# An antibody Fv against a DUF1876 domain-containing protein

## Target and site

The target is a DUF1876 domain-containing protein from Actinomycetes, possibly a single domain of it.

Target sequence: MIHTKRWTVDVLLTEDDGHTRAEAALRPGPRSDSERELRGVGHARRHPADAEIPKIGDEVAASRALSELAHLLLDVAAGHIEAVTHQTAHLRMPQHHQGVRP

The binder is an antibody Fv with a heavy chain (HC) and a light chain (LC), each numbered sequentially.

Starting sequences: VH: QVQLQQSGPGLVKPSQTLSLTCAISGDSITKEFEPWNWIRQSPSRGLEWLGRILYYEGWKNDYALSVKSRITINPDTSKNQFSLQLNSVTPEDTAVYYCARSTVYLLRAFDIWGQGTLVTVSS VL: DIQMTQSPSSLSASVGDRVTITCRASQTISYRLAWYQQKPGKAPKLLIYAASMLQSGVPSRFSGSGSGTDFTLTISSLQPEDFATYYCQQTSLHSTFGQGTKVEIK

Here is the predicted structure of the unmutated complex.
């Protein structure tokens, strides 16, 4: 039997004077609880030269927020493992063979 | 609003047992992956985590190595409270003691703290 | 145990100044870093969790950055209510705290 779970991520973008902030909020499933919500934040600053390319700030900020959320999700998973095992656990994002982040 | 209220005596004689209680309102002591902690603060040692209890398939505890032989943290689910007992105290155990909530979803940061209780260990 | 070293131990600043406090872990702790503010006679107050996440109700002038071993708390424009002692905490299983940074009025 296939078991299905649905997660949603809401991304809120706010823009102020050439600065875009994205906040990604993950709510796992219908058993939602605000204390179980995970958040990632990303920023993008629009340079005056970039004013001619609309929405780049949105996409960059959202991408950064989602990347932070993904890393946080792995740390939360490690935390659940640690709660059960009482041993430190570290989980890392898959990489495209680019080595460790600079 | 979640609140933690501490109670217990502020003066304890050396070699006796330090006992404190933390009452929880606005949250449940049995909420999954939400450990309940004791921390102390003194001028010589700064902030020092002492231990926690967690409800997950029964009660689990984890104690700092420095106090593991002397510490017990117990839940009281009927009163929605948890306690700290520290045996065989010395003047080096003089500190302000705090209870605090943590959760895996904040990577175990302490988001709610009790008001603090100064415990002096003195003859 | 993982040792947490804060720098500086104290600093003097004026209202409106940008303030930066650093924290270094003796080994990698990923994003497992929290920042607290404490005023005399009060419990610590959570400002930042997971290295960079602003706790609900904390003013946006506070920000955190870093991962691994080197972390920074920044106050973009210091306000009168921000004069306090600041602590970092590694949030692994057996948590440890930095020694604190006292921010005082110049």
């Amino acid at each position: 039997m296939i078991h299905t779970k649905r997660w949603t991520v809401d991304v809120l973008l706010t823009e102020d004077d050439g600065h875009t902030r994205a906040e990604a909020a993950l709510r796992p499933g219908p058993r939602s609880d605000s204390e179980r919500e995970l958040r990632g934040v990303g920023h993008a600053r629009r340079h005056p030269a970039d004013a001619e390319i609309p929405k780049i700030g949105d996409e960059v900020a959202a991408s950064r927020a989602l990347s932070e959320l993904a890393h946080l999700l792995l740390d939360v998973a490690a935390g659940h493992i640690e709660a059960v095992t009482h041993q430190t656990a570290h989980l890392r994002m898959p990489q495209h063979h680019q080595g460790v982040r600079p | 609003q979640v609140q933690l209220q501490q109670s217990g005596p502020g003066l304890v004689k050396p070699s006796q047992t330090l006992s404190l209680t933390c009452a929880i309102s606005g949250d449940s002591i049995t909420k999954e992956f939400e450990p309940w902690n004791w921390i102390r603060q003194s001028p010589s040692r700064g902030l020092e985590w002492l231990g926690r209890i967690l409800y997950y398939e029964g009660w689990k505890n984890d104690y700092a190595l420095s106090v593991k032989s002397r510490i017990t943290i117990n839940p009281d689910t009927s009163k929605n409270q948890f306690s700290l007992q520290l045996n065989s105290v010395t003047p080096e155990d003089t500190a302000v003691y705090y209870c605090a909530r943590s959760t895996v979803y904040l990577l175990r940061a302490f988001d709610i703290w009790g008001q603090g209780t100064l415990v002096t260990v003195s003859s | 145990d993982i040792q947490m070293t804060q720098s500086p131990s104290s600093l003097s600043a004026s209202v409106g100044d940008r303030v930066t406090i650093t924290c270094r872990a003796s080994q990698t702790i990923s994003y497992r870093l929290a920042w607290y503010q404490q005023k005399p006679g009060k419990a610590p107050k959570l400002l930042i969790y997971a290295a960079s996440m602003l706790q609900s109700g904390v003013p946006s002038r506070f920000s955190g950055s870093g991962s691994g071993t080197d972390f920074t708390l920044t106050i973009s424009s210091l306000q009168p209510e921000d004069f306090a002692t600041y602590y970092c905490q590694q949030t692994s299983l057996h948590s440890t705290f930095g020694q604190g940074t006292k921010v005082e009025i110049k």

The site centres on a target helix running through Glu68, Leu72, Asp75, Val76, His80, Glu82, Ala83 and Val84. It is flanked by Glu35 to Arg39 and by the loop from His86 to His90. Binder residues carry HC or LC throughout, and unprefixed residues belong to the target.

All structures and outcomes here are computed predictions, and no binding has been measured. Each design is made from the running best, initially the starting Fv, and compared with it.

## The helix and its flanks

Design 1, HC F33L + LC L93S, ranks far worse. HC Phe33 in CDR-H1 originally rests against His80 and Ala83, and LC Leu93 in CDR-L3 against Glu82, His86 and Gln87. The variant cannot be placed reliably on the target. Shrinking two nonpolar contacts at once is a plausible cause, though their shares are unknown.

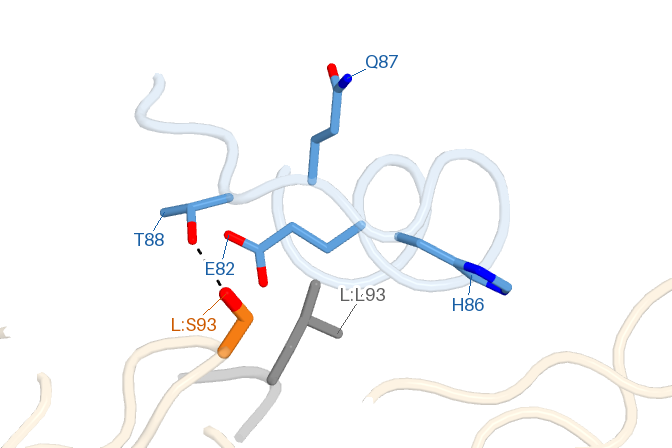
LC L93S beside Glu82, His86 and Gln87, with the old side chain gray, the new one orange and target residues blue, as in every close-up. These views use one predicted model apiece and draw its polar contacts as dashes; some don't hold up in repeat predictions, and the text doesn't count them.

Design 2, HC Y56W + HC Y105T + LC L93N, is strongly disfavored by the calculation. HC Tyr56 normally covers Val84, while HC Tyr105 in CDR-H3 hydrogen-bonds to Arg36 and touches Leu38, Val76 and His80. With both replaced and LC Leu93 made polar, the binding geometry becomes uncertain, and no single mutation can be blamed.

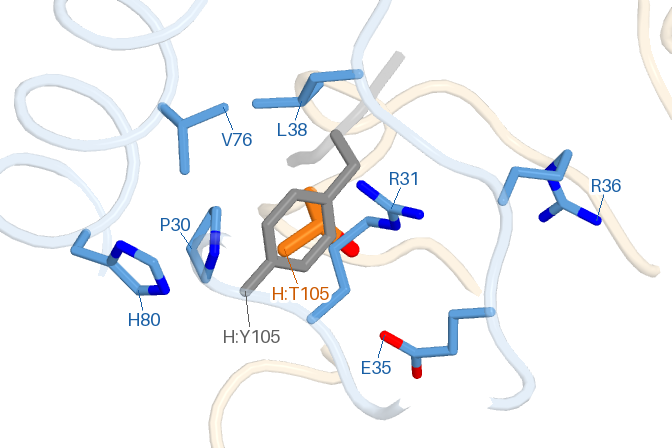
HC Y105T with Arg36, Leu38, Val76 and His80.

Design 3, LC S52Y, ranks about the same. The CDR-L2 serine hydrogen-bonds to Glu68, whereas tyrosine bonds to the Arg39 backbone and lies against Gly40 and Glu68. The exchange appears even, and serine stays.

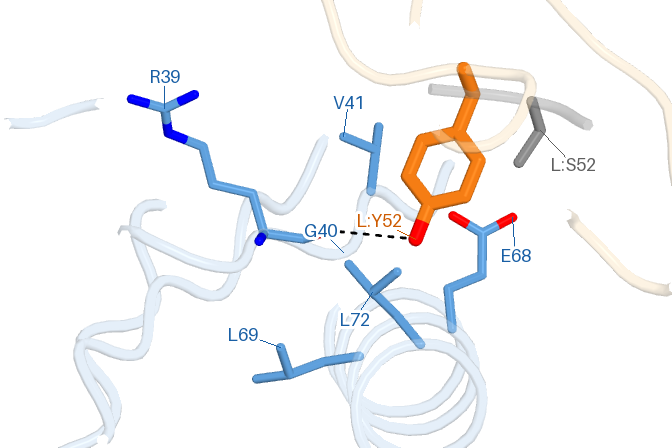
LC S52Y near Arg39, Gly40 and Glu68.

Design 4, HC L106R + LC S92G, ranks better. HC Leu106 has no persistent target contact, but arginine reaches the backbone of Glu35 and Glu37, where its guanidinium can donate hydrogen bonds. LC position 92 has no stable contact before or after. The new bonds offer an explanation, although glycine could also help by altering its loop. Both mutations enter the running best.

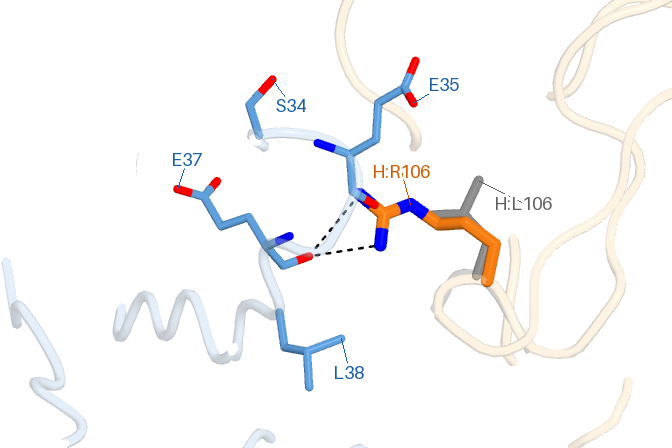
HC L106R beside Glu35 and Glu37.

## CDR-H3 and the surrounding loops

The calculation disfavors design 5, HC V104G + HC Y105T + HC R106H. HC Val104 had fitted against Val76, Gly79 and His80, but glycine only grazes Val76. Threonine keeps faint traces of the tyrosine's contacts, and histidine loses the arginine's backbone bonds. New hydrogen bonds to His86 from HC Asn61 and HC Asp62 apparently cannot offset this thinning of CDR-H3.

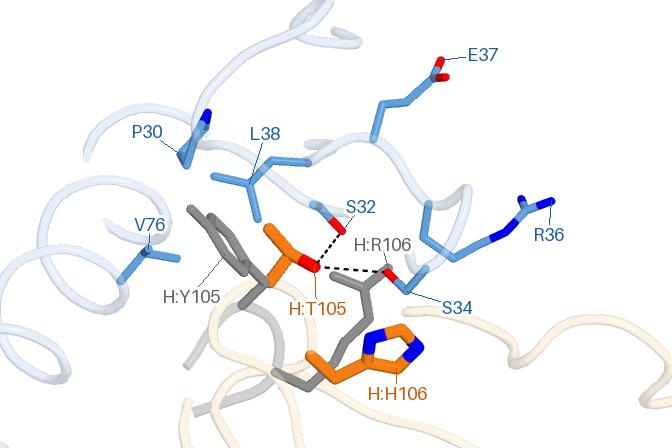
HC Y105T and HC R106H near Arg36, Glu37, Leu38 and Val76.

Design 6, HC F33I, also ranks worse. Isoleucine keeps the His80 contact but misses Ala83, and HC Tyr105 loses its own contact with His80. Hydrophobicity alone seems insufficient here, since the branched side chain lacks the ring's reach and flat face.

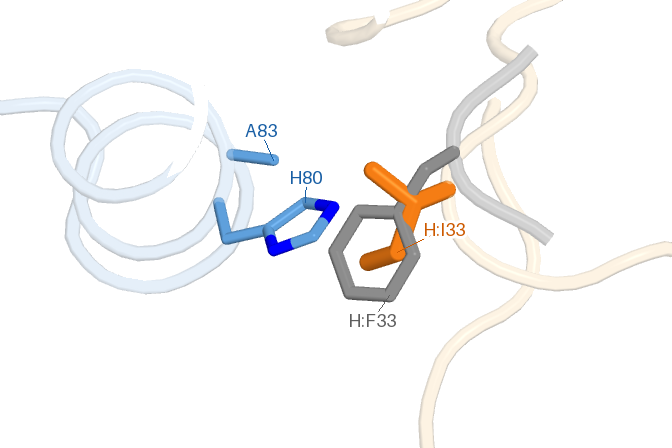
HC F33I with His80 and Ala83.

Design 7, HC L54V + HC Y105Q + LC M53Y, ranks much worse. In the running best, HC Leu54 meets Ala83, HC Tyr105 spans Arg36 to His80, and LC Met53 lies against Glu68 and Leu72. The variant yields no dependable arrangement, so which of these disturbed patches matters most is unresolved.

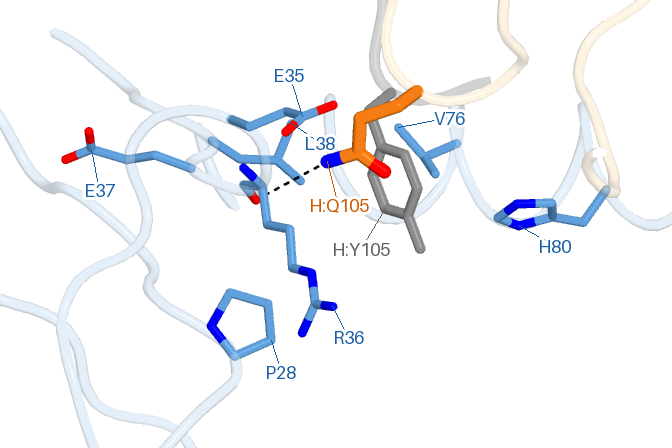
HC Y105Q among Arg36, Leu38, Val76 and His80.

Design 8, LC R32F + LC A50E, is heavily disfavored. LC Arg32 forms a salt bridge with Glu82 and a hydrogen bond to the Ala89 backbone, neither of which a phenyl ring can supply. LC Ala50, which brushes Leu72, becomes a carboxylate facing a helix that is both nonpolar and acidic. Either change could explain why the complex is no longer predicted with confidence.

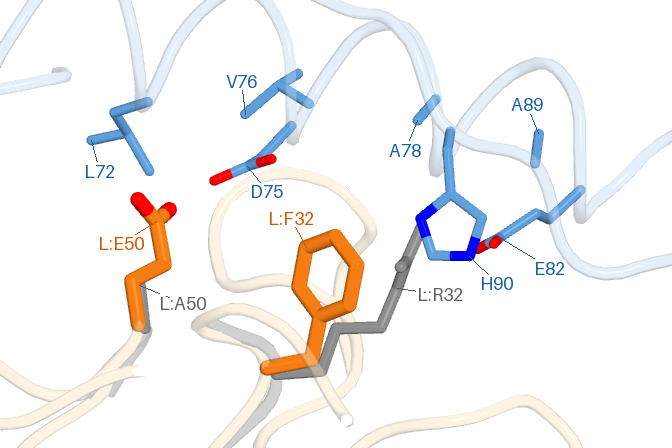
LC R32F and LC A50E, overlaid on the earlier design's pose, with Leu72, Asp75, Glu82 and Ala89.

## Charged contacts and the His86 loop

Design 9, HC R101E + LC S52G + LC L93A, ranks far worse. Reversing the charge of HC Arg101 removes its salt bridge to Glu35. Glycine gives up a marginal contact with Glu68, and alanine keeps only Gln87 of the three partners of LC Leu93. Lost charge pairing and lost packing may both contribute.

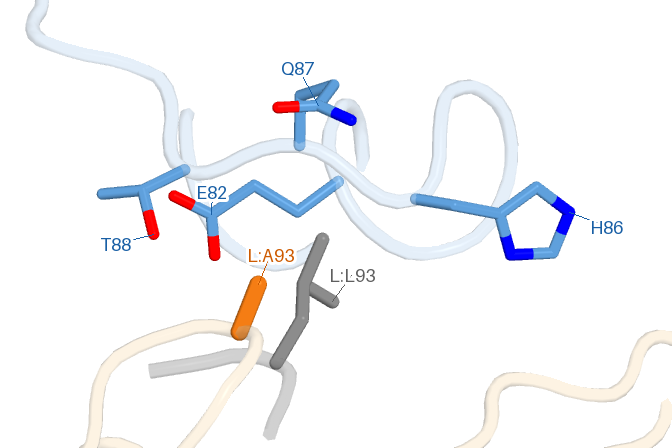
LC L93A with Glu82, His86 and Gln87.

Design 10, HC R108L, ranks worse. The CDR-H3 arginine pairs with Glu82, while leucine finds no lasting partner. HC Lys31 gains a salt bridge to Glu35, but this does not make up the difference. The single mutation suggests that a positive charge facing Glu82 is valuable.

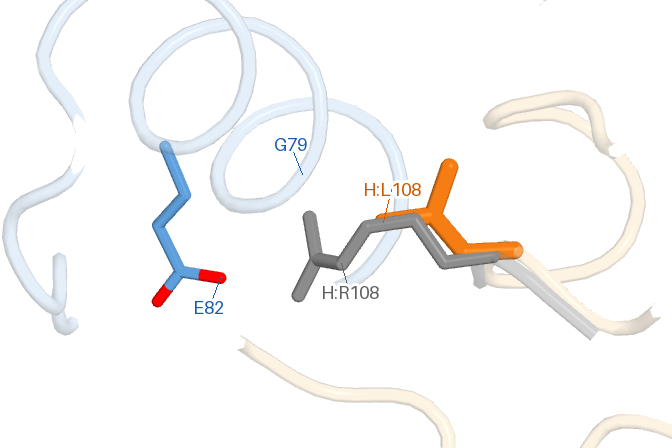
HC R108L near Gly79 and Glu82.

The calculation strongly disfavors design 11, HC N61H + HC Y105N + HC R108H. HC position 61 goes from glancing contact to a backbone hydrogen bond with His86. HC Asn105 bonds to Glu35 and the Pro30 backbone but abandons the tyrosine's packing, and HC His108 merely skims Gly79 and Ala83. The added hydrogen bonds seem poor substitutes for the aromatic contacts and the Glu82 salt bridge.

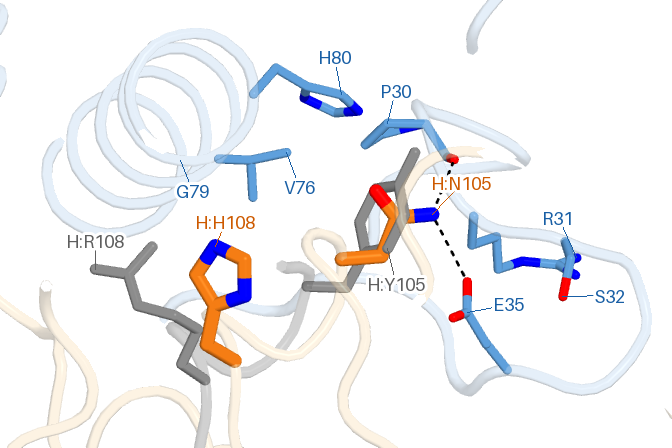
HC Y105N and HC R108H with Pro30, Glu35, Gly79 and His80.

Design 12, HC K60R, is favored and becomes the running best. The CDR-H2 lysine only just reaches Ala83 and His86, whereas arginine settles against Val84. Hydrogen bonds also appear from HC Asp62 to His86 and from LC Ser52 to Glu68, along with a salt bridge from HC Lys31 to Glu35. The broader guanidinium group may seat this edge of the Fv better on the helix end.

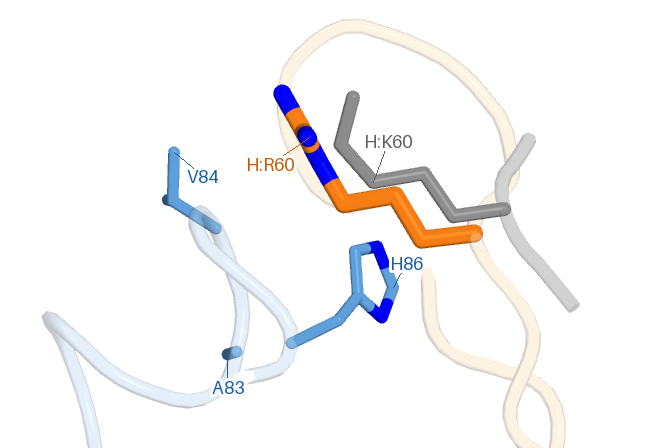
HC K60R beside Ala83, Val84 and His86.

## The helix face and the Glu35 edge

Design 13, HC E34D + LC S30Y + LC Y31D, leaves the ranking essentially unchanged. HC Glu34 sits close to the like-charged Glu35, while aspartate pairs with Arg36. LC Tyr30 replaces a light touch on Asp75 with packing against His90. However, LC Asp31 forfeits the tyrosine's contacts with His71 and target Arg101 and places its charge near Asp75. Gains and losses may cancel, and none of the mutations is kept.

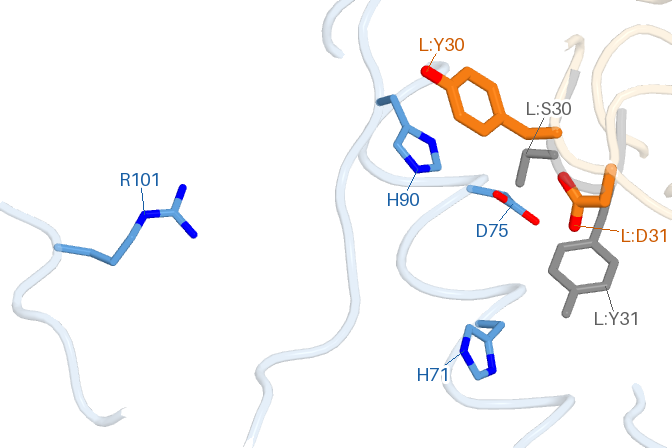
LC S30Y and LC Y31D with His71, Asp75, His90 and target Arg101.

Design 14, HC V104I, ranks about level with the running best. Isoleucine meets the same Val76, Gly79 and His80 as valine. The extra carbon seems to fit without adding anything, so valine remains.

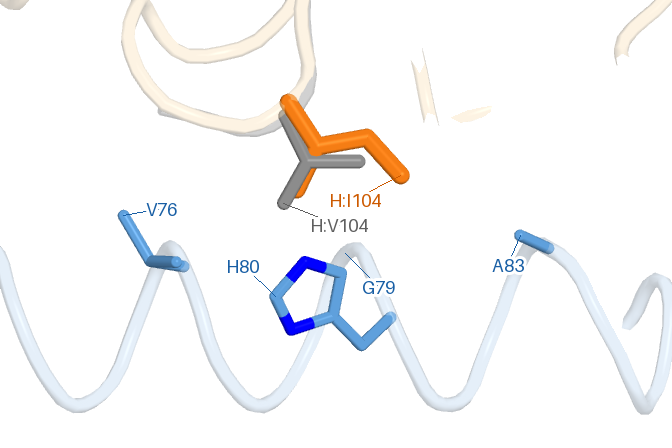
HC V104I against Val76, Gly79 and His80.

Design 15, HC F33T, ranks worse. Threonine makes only slight contact with Arg36 and His80 and none with Ala83, and HC Lys31 loses its salt bridges to Asp33 and Glu35. HC Tyr56 and HC Arg60 pick up His80 and Ala83, respectively, but apparently cannot stand in for the phenyl ring.

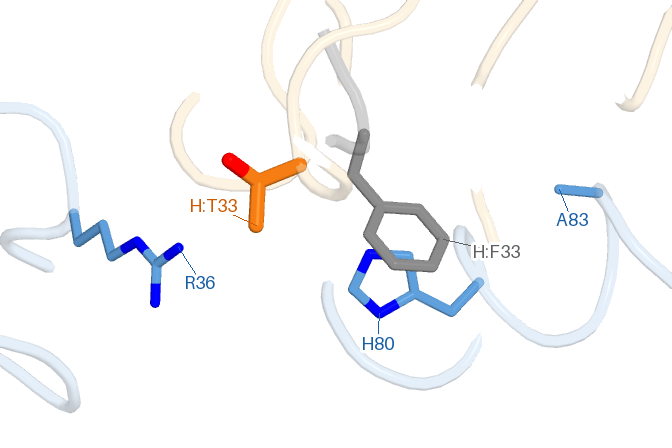
HC F33T near Arg36, His80 and Ala83.

Design 16, HC F33Y, is disfavored by a wide margin. Tyrosine keeps His80 but, like isoleucine and threonine, loses Ala83. Its hydroxyl may be hard to accommodate, though the contacts do not explain why the penalty is so much larger.

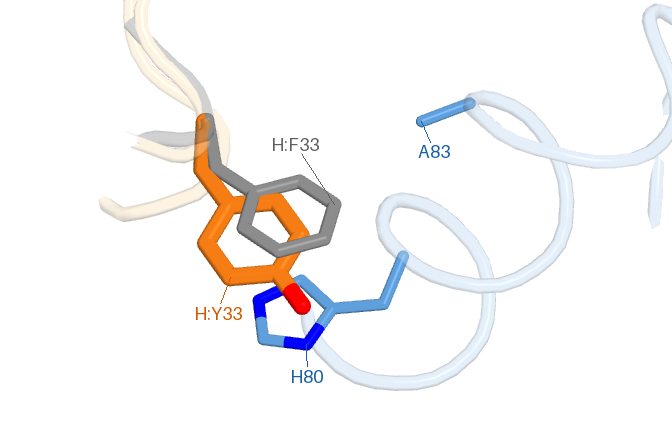
HC F33Y with His80 and Ala83.

Design 17, HC T103K + LC A50M + LC H94Y, ranks better. HC Thr103 has no regular partner, while lysine forms a salt bridge with Glu35. Methionine extends from the marginal contacts of LC Ala50 to lie against Leu38 and Leu72, a good match for a flexible nonpolar chain. LC Tyr94 brushes His86, where histidine had no stable contact. The salt bridge and added packing are plausible contributors, but neither is isolated. All three mutations are kept.

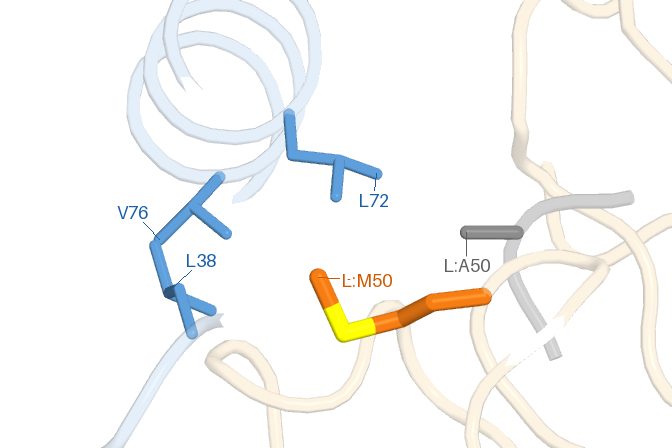
LC A50M with Leu38, Leu72 and Val76.

## The assembled interface

Design 17 is the overall best and ranks far better than the starting Fv, with a confidently predicted interface. It carries HC K60R + HC T103K + HC L106R + LC A50M + LC S92G + LC H94Y.

Its sequences: VH: QVQLQQSGPGLVKPSQTLSLTCAISGDSITKEFEPWNWIRQSPSRGLEWLGRILYYEGWRNDYALSVKSRITINPDTSKNQFSLQLNSVTPEDTAVYYCARSKVYRLRAFDIWGQGTLVTVSS VL: DIQMTQSPSSLSASVGDRVTITCRASQTISYRLAWYQQKPGKAPKLLIYMASMLQSGVPSRFSGSGSGTDFTLTISSLQPEDFATYYCQQTGLYSTFGQGTKVEIK

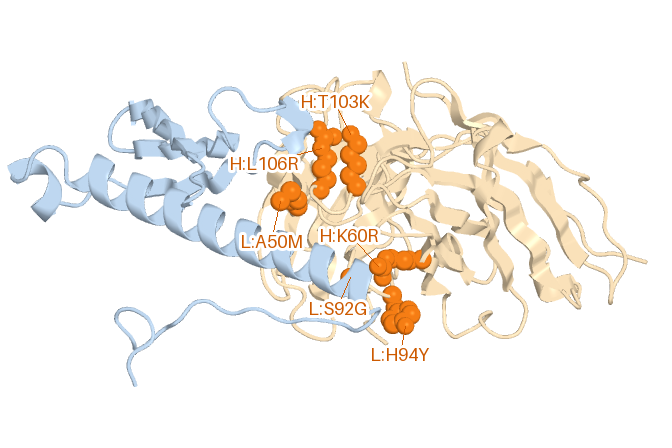
The whole final complex, with the target pale blue, the binder pale orange and side chains that differ from the start as orange spheres.

The predictions favor close-fitting nonpolar cover along the helix. HC position 33 prefers phenylalanine across His80 and Ala83 to isoleucine, threonine or tyrosine. HC position 104 accepts valine or isoleucine, and methionine at LC position 50 suits Leu38 and Leu72. HC Tyr105 and LC Leu93 appear worth preserving, since every design replacing either ranks worse, though always alongside other mutations.

Around this core, the predictions favor long basic side chains: HC Arg108 at Glu82, HC Arg60 at Val84 and His86, and, on evidence from combined mutations, HC Lys103 at Glu35 and LC Arg32, which ends up paired with Asp75. HC Arg106 is retained, although its backbone bonds are not evident in the final complex. The changes to avoid are shrinking the central CDR-H3 side chains, trading their packing for scattered hydrogen bonds, and removing positive charge opposite the target's acidic residues.